# Variants of a minibinder against Archaeoglobus fulgidus AF_1993

The target was the uncharacterized protein AF_1993 from Archaeoglobus fulgidus.

Target sequence: NYYYEANYDKELVAYDEGVFNDRVHFTSELLGPGTYRIIAGGTGIVEDIEIIDRSGNVVAKHEDTTNLLYGSSNSFVVRVNYAPPNPGEEYEATIEIYRYVEK

Starting binder sequence: SKVRIVIKITADSSEEAFRLLVEILRFAFELARKLGIFIRYKIKEEDGRDEIEIFVEAEDPEVAREFAKKIEQLAREIADQMGVKVEITIEVE

Predicted structure:
């Protein structure tokens, strides 16, 4: 979104990558209030992107996107669940999380 | 109490749609702080047709409803000023 780029800076707050052959997840640190772009990628299957509150409860689950624009007025954790495209098949998984901050 | 607010924005340009979205979010953060509640939201961006889903959880259902009504009022007021179209759905659980 070019309007967001013109009025907000993006700050990378989480990044990870790896090669796997089984189900794995990436779990972020506790993220503060704000608006975030969550990008899950790689050659495997991104099953879902889960939003977890401070108490450890899953409060949202997103199953049909790998590029999620999400926010909260409270702290939360992002968990992304990955699976091999075929049982036992090697795959790459990546996660990038950006926070939008006003310029 | 759980309330879900869906605001669909249709504007002549992506800039106008996003500008209304940002104003709604600024107000929502301020109002949530005043009311002592928390909100979560998901944004879909589609070239001048933006959508925001706001989720409110509050112990007092009247507070959640007050939040939703004030957000709807603000969104419609700013949309009218900008000449931007909005469609707003409020669901109470």
């Amino acid at each position: 979104n070019y309007y967001y780029e013109a009025n907000y800076d993006k700050e990378l707050v989480a990044y990870d990558e790896g090669v796997f052959n089984d189900r794995v997840h990436f779990t972020s640190e506790l993220l503060g209030p704000g608006t975030y772009r969550i990008i899950a990628g790689g050659t495997g299957i991104v099953e879902d992107i889960e939003i977890i509150d401070r108490s450890g409860n899953v409060v949202a689950k997103h199953e049909d996107t790998t590029n999620l624009l999400y926010g909260s007025s409270n702290s939360f954790v992002v968990r992304v669940n990955y699976a091999p495209p075929n049982p036992g098949e090697e795959y790459e998984a990546t996660i990038e999380i950006y926070r939008y901050v006003e310029k | 109490s759980k309330v879900r607010i869906v605001i669909k924005i249709t504007a002549d340009s992506s800039e106008e749609a996003f500008r209304l979205l940002v104003e709604i979010l600024r107000f929502a953060f301020e109002l949530a702080r005043k009311l002592g509640i928390f909100i979560r939201y998901k944004i879909k961006e589609e070239d001048g047709r933006d959508e925001i889903e706001i989720f409110v959880e509050a112990e007092d259902p009247e507070v959640a409803r007050e939040f939703a009504k004030k957000i709807e009022q603000l969104a419609r007021e700013i949309a009218d000023q900008m000449g931007v179209k909005v469609e707003i759905t409020i669901e109470v659980e």

All structures and effects reported here came from computational prediction, not from measurement.

## 1. Arg26Leu

By the model's reckoning, the Arg26Leu mutant was a far weaker binder than the starting sequence. Arg26, in binder helix 1, had formed a salt bridge with target Glu102, which leucine cannot make. The lost charge may have mattered, although the mutant could not be placed reliably on the target. The starting design remained the parent sequence.

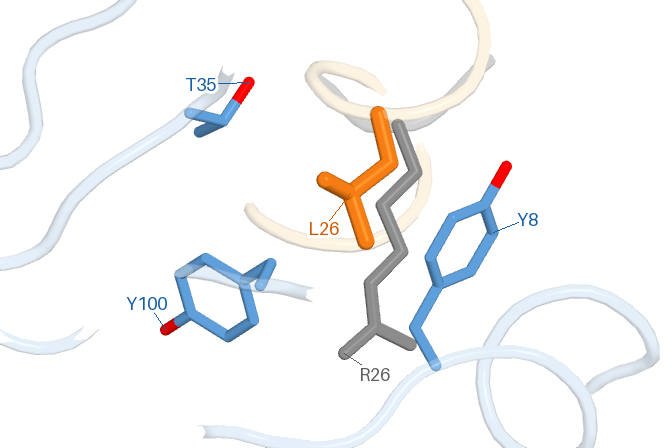
Arg26Leu near target Tyr8, Thr35 and Tyr100, with the old binder superimposed on the new pose (old side chain gray, new side chain orange, target residues blue). The close-ups each come from a single predicted structure, whose polar contacts are dashed; the discussion ignores those that don't recur across predictions.

## 2. Phe29Leu

The Phe29Leu swap was predicted to improve binding. In helix 1, Phe29 had rested against target Ser72 and Ser73, whereas leucine only grazed Ser73. Reduced contact does not itself explain the gain, but a smaller hydrophobic side chain may have fitted more easily beside these serines. Leu29 was carried forward.

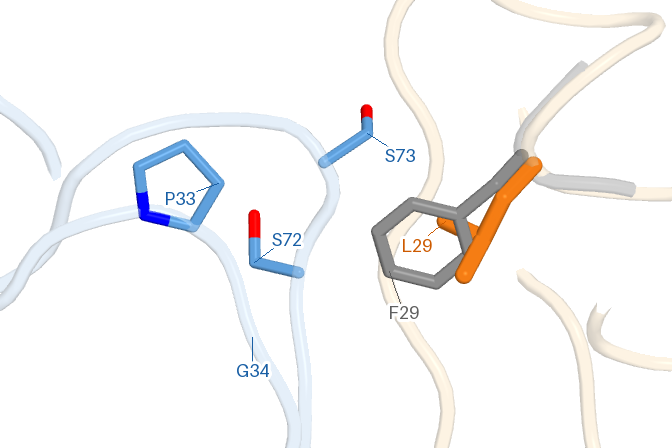
Phe29Leu with target Pro33, Gly34, Ser72 and Ser73.

## 3. Tyr41Thr and Glu45Phe

For Tyr41Thr with Glu45Phe, the predicted binding outlook was strongly negative. Both positions lay in binder strand 2. Tyr41 had hydrogen-bonded to target Thr35 and the Gly34 backbone, paired its main chain with Gly71, and packed against Thr35, Gly71 and Ser72. Binder Glu45 had touched target Tyr4 and formed a salt bridge with Arg37. No dependable complex emerged for the mutant. Threonine was probably too short to replace the tyrosine, but the two effects could not be separated, and neither swap was kept.

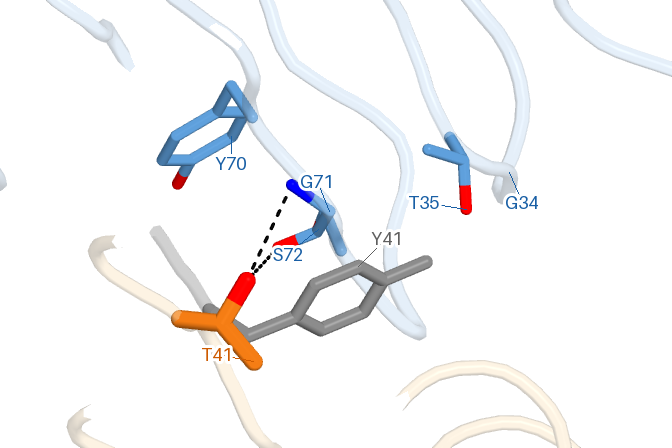
Tyr41Thr with target Gly34, Thr35, Tyr70, Gly71 and Ser72.

## 4. Ile39Leu

Of the parent sequence and the Ile39Leu mutant, the better predicted binder was the parent, by a wide margin. Ile39, in strand 2, had hydrogen-bonded through its backbone to target Ser73; with leucine, the binding mode became uncertain. Leucine offers the same backbone groups, so these contacts do not account for the loss. Possibly the β-branched isoleucine, which favors extended strands, held them in position. Ile39 was retained.

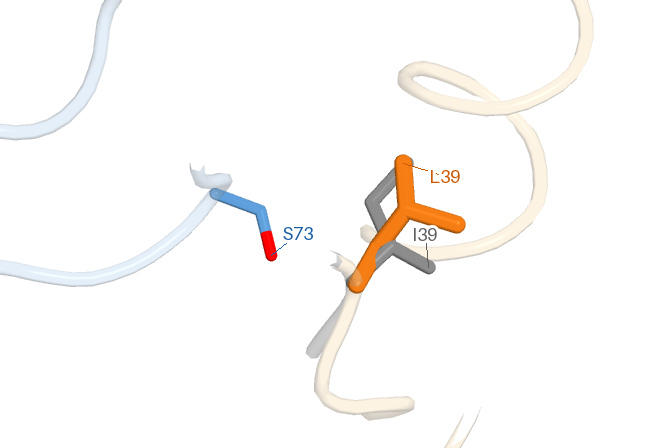
Ile39Leu beside target Ser73.

## 5. Arg26Phe and Tyr41Leu

Carrying Arg26Phe and Tyr41Leu, the binder was expected to be much weaker than the parent sequence, and the model found no convincing placement for it. Phenylalanine in helix 1 removed the charge that had paired with target Glu102. Leucine in strand 2 removed the ring and hydroxyl beside target Gly34 and Thr35. Either loss could have been responsible, and both swaps were dropped.

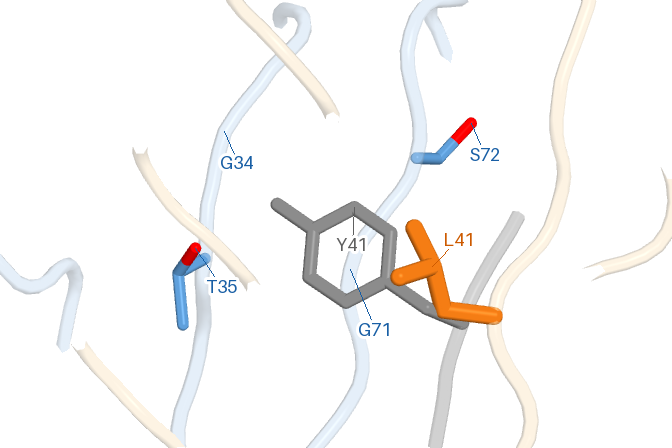
Tyr41Leu with target Gly34, Thr35, Gly71 and Ser72.

## 6. Leu29Asp

The computed affinity of the Leu29Asp mutant came out far behind that of the parent sequence. Leu29 had made only marginal contact with target Ser73, yet aspartate left the complex poorly defined. A carboxylate is costly to shield from water, so this helix position may have needed a nonpolar residue, whether for the interface or for the binder's own fold. Leu29 stayed.

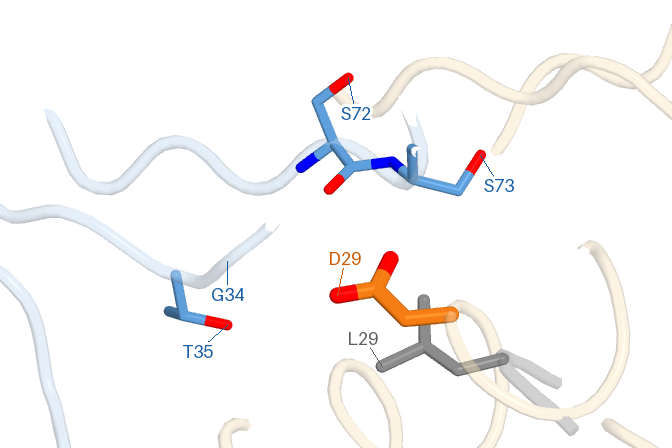
Leu29Asp with target Gly34, Thr35, Ser72 and Ser73.

## 7. Ser14Thr and Arg40Met

As the model judged it, the mutant with Ser14Thr and Arg40Met bound more weakly than the parent sequence. In helix 1, Ser14 had lacked a stable contact, while threonine packed against target Tyr3 and hydrogen-bonded to it. In strand 2, methionine preserved the packing of Arg40 against target Val59 and Tyr70 but lost its hydrogen bond to Tyr70. Among other shifts, binder Tyr41 lost its bond to target Gly34, and binder Glu45 gained one to the backbone of target Tyr2. The losses apparently outweighed the gains, and neither swap was adopted.

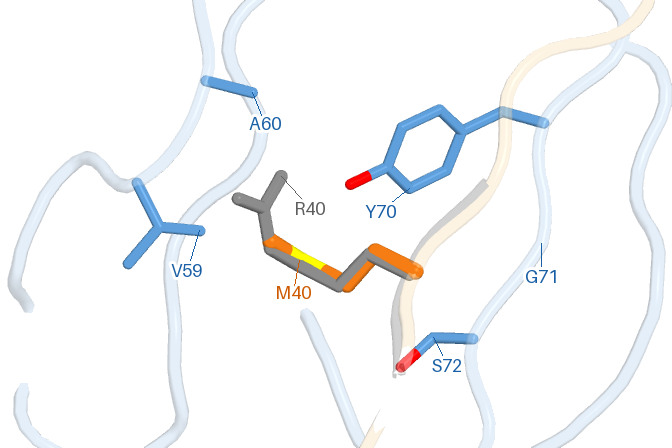
Arg40Met with target Val59, Ala60, Tyr70, Gly71 and Ser72.

## 8. Ser14Pro and Glu45Ile

Together, Ser14Pro and Glu45Ile made the design bind better in the prediction. Unlike serine, proline lay against target Tyr3. In strand 2, Ile45 gave up the salt bridge to target Arg37, kept the contact with Tyr4, and added packing and a backbone hydrogen bond to Asn1. Nonpolar side chains plausibly suited the tyrosine-rich start of the target chain, although neither swap was tested alone. Both entered the parent sequence.

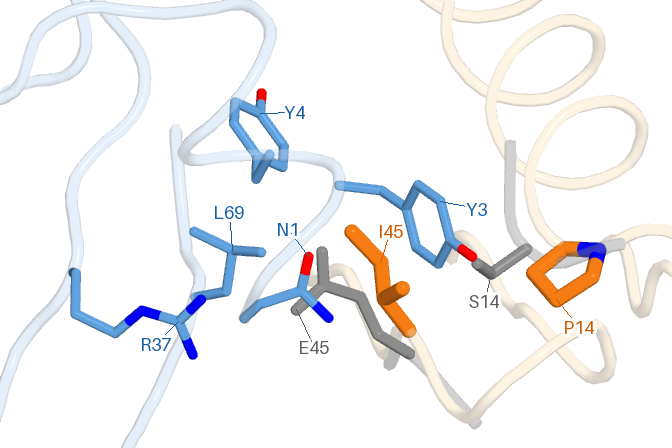
Glu45Ile and Ser14Pro with target Asn1, Tyr3, Tyr4, Arg37 and Leu69.

## 9. Leu29Gln and Tyr41Gln

With Leu29Gln and Tyr41Gln, the modelled outlook for binding was sharply unfavorable. In the parent, Leu29 had packed against target Ser73, and Tyr41 had maintained its network around target Gly34, Thr35 and Gly71. The mutant gave no trustworthy bound structure. Glutamine can hydrogen-bond but supplies neither leucine's nonpolar surface nor tyrosine's rigid ring, and either deficit may have contributed. The pair was discarded.

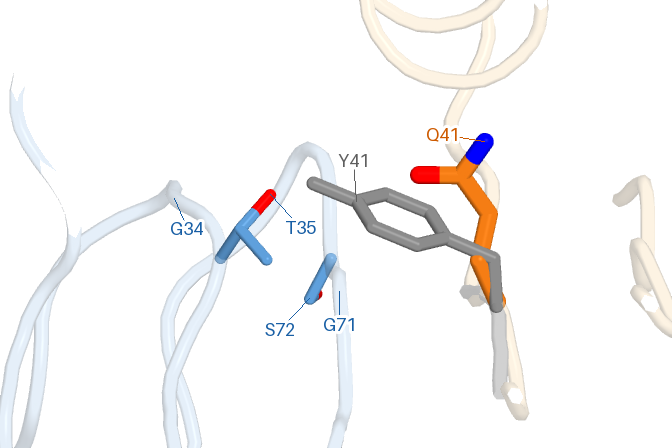
Tyr41Gln with target Gly34, Thr35, Gly71 and Ser72.

## 10. Lys42Gln and Ile43Tyr

Between the parent sequence and the mutant bearing Lys42Gln and Ile43Tyr, the parent was by far the better predicted binder. Lys42, in strand 2, had lain along target His62, Leu68 and Tyr70 and formed a salt bridge with Asp64. The shorter, neutral glutamine engaged only His62, through packing and a hydrogen bond. Binder Tyr43 retained isoleucine's backbone pairing and packing with target Leu69, while helix 1 contacts rearranged. The losses at position 42 offered a likely explanation, though tyrosine's bulk could also have contributed. Neither swap was kept.

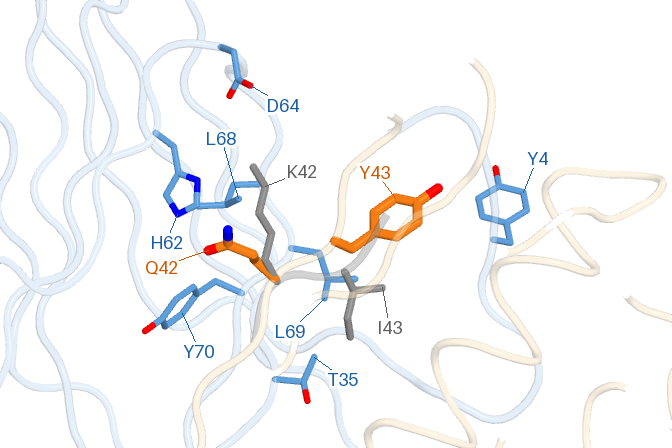
Lys42Gln and Ile43Tyr with target Tyr4, Thr35, His62, Asp64, Leu68, Leu69 and Tyr70.

## 11. Lys42Arg and Asp50Phe

Carrying Lys42Arg and Asp50Phe, the binder was predicted to be far stronger than the parent sequence. Arginine kept the same partners as lysine, including target Asp64, and its broad guanidinium group may have engaged them more effectively. In strand 3, Asp50 had made no persistent contact, whereas phenylalanine packed against target Tyr3. Binder Ile43 and Ile45 also gained contacts with target Tyr4 and Tyr3, respectively. Both swaps were carried forward.

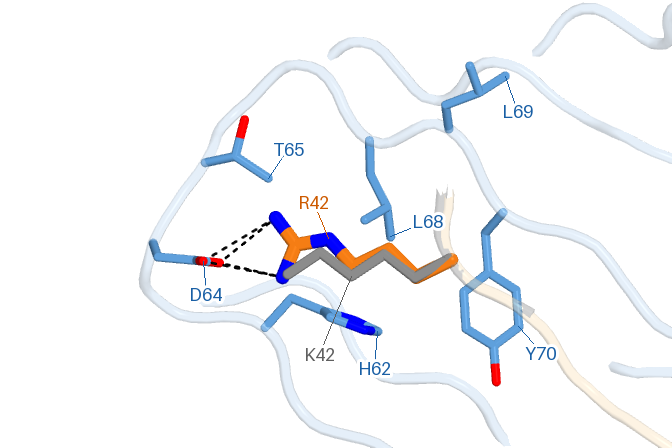
Lys42Arg with target His62, Asp64, Thr65, Leu68, Leu69 and Tyr70.

## 12. Val22Ile

Set against the parent sequence, the modelled affinity of the Val22Ile mutant came out behind. Val22, in helix 1, had just brushed target Tyr8, and isoleucine met it more fully. However, binder Pro14 shifted from target Tyr3 to Tyr4, and binder Phe18 lost target Tyr3 and Asn7 while gaining Glu5. The added bulk may have nudged the helix out of a better arrangement. Val22 was retained.

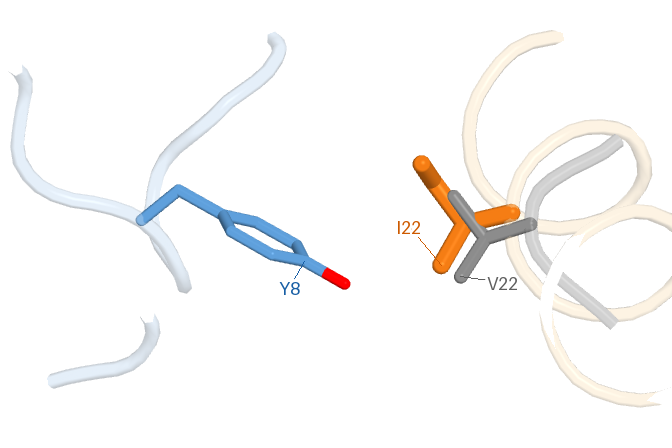
Val22Ile beside target Tyr8.

## 13. Phe50Ala

By the model's estimate, the Phe50Ala mutant was a slightly weaker binder than the parent sequence. Alanine did not maintain the contact with target Tyr3, and other interactions lapsed, including that of binder Ile43 with target Tyr4. The small penalty suggested that the ring supplied only part of the gain in mutant 11, with the rest coming from Arg42 or from removal of Asp50. Phe50 stayed.

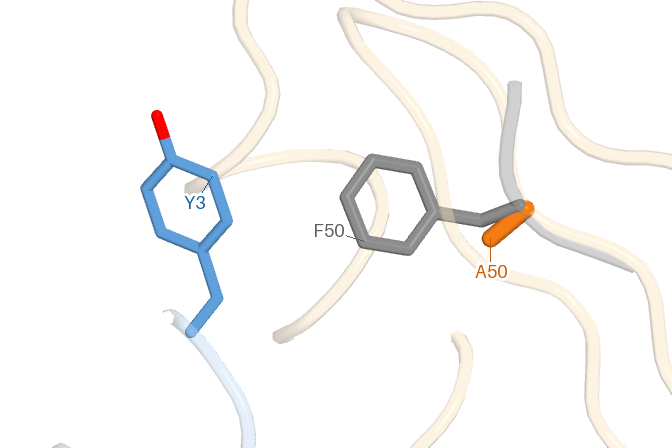
Phe50Ala beside target Tyr3.

## 14. Arg42Gln

The Arg42Gln swap made predicted binding much worse. As in mutant 10, glutamine touched and hydrogen-bonded to target His62 but lost the Asp64 salt bridge and the packing against Leu68 and Tyr70. Here the swap stood alone, supporting the inference that this strand position needed a long, positively charged side chain. Arg42 was retained.

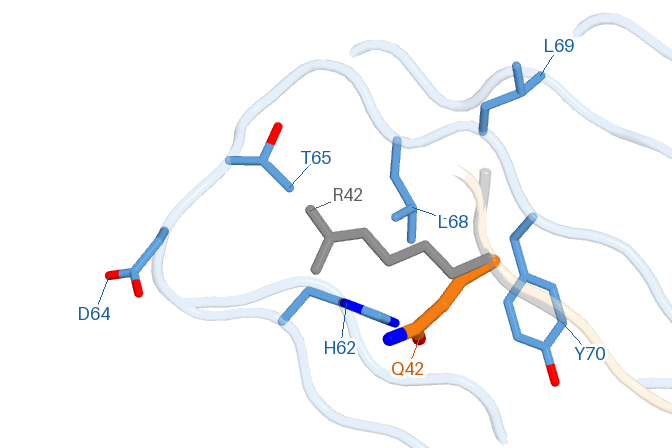
Arg42Gln with target His62, Asp64, Thr65, Leu68, Leu69 and Tyr70.

## Final design and target preferences

The best design was mutant 11, which differed from the start by Ser14Pro, Phe29Leu, Lys42Arg, Glu45Ile and Asp50Phe. It was predicted to bind far better than the starting sequence, and its interface was modelled with confidence.

Final binder sequence: SKVRIVIKITADSPEEAFRLLVEILRFALELARKLGIFIRYRIKIEDGRFEIEIFVEAEDPEVAREFAKKIEQLAREIADQMGVKVEITIEVE

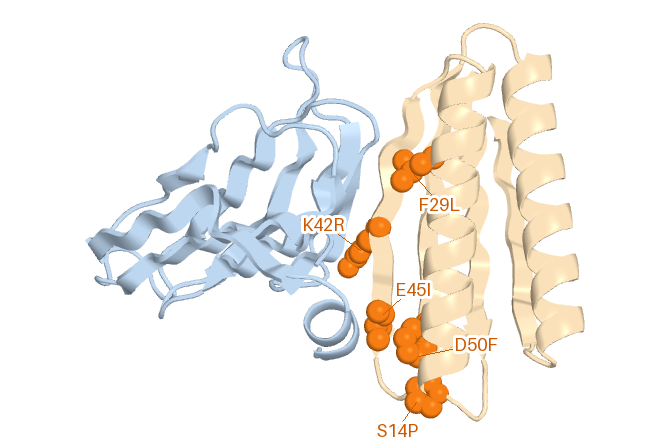
The final complex, with the target pale blue, the binder pale orange and side chains that differ from the start shown as orange spheres.

The predictions favored an interface built on binder strand 2, with Ile39, Tyr41 and Ile43 pairing their backbones with target Ser73, Gly71 and Leu69. Along this strand they preferred β-branched isoleucine at 39 and a long cation at 42, arginine in the best design, to reach target Asp64. Tyr41 and Arg40 both combined packing with hydrogen bonding and appeared worth preserving, although they were replaced only in double mutants.

Around target Tyr3 and Tyr4, the predictions favored a nonpolar cluster of binder Pro14, Phe18, Ile43, Ile45 and Phe50. In helix 1, moderate size fared best: valine over isoleucine at 22, and leucine over phenylalanine at 29. Arginine was preferred at 26, even though its salt bridge was not among the final contacts. The changes to avoid, on this computed evidence, were leucine at 26 or 39, aspartate at 29, glutamine at 42 and, probably, a smaller residue in place of Tyr41.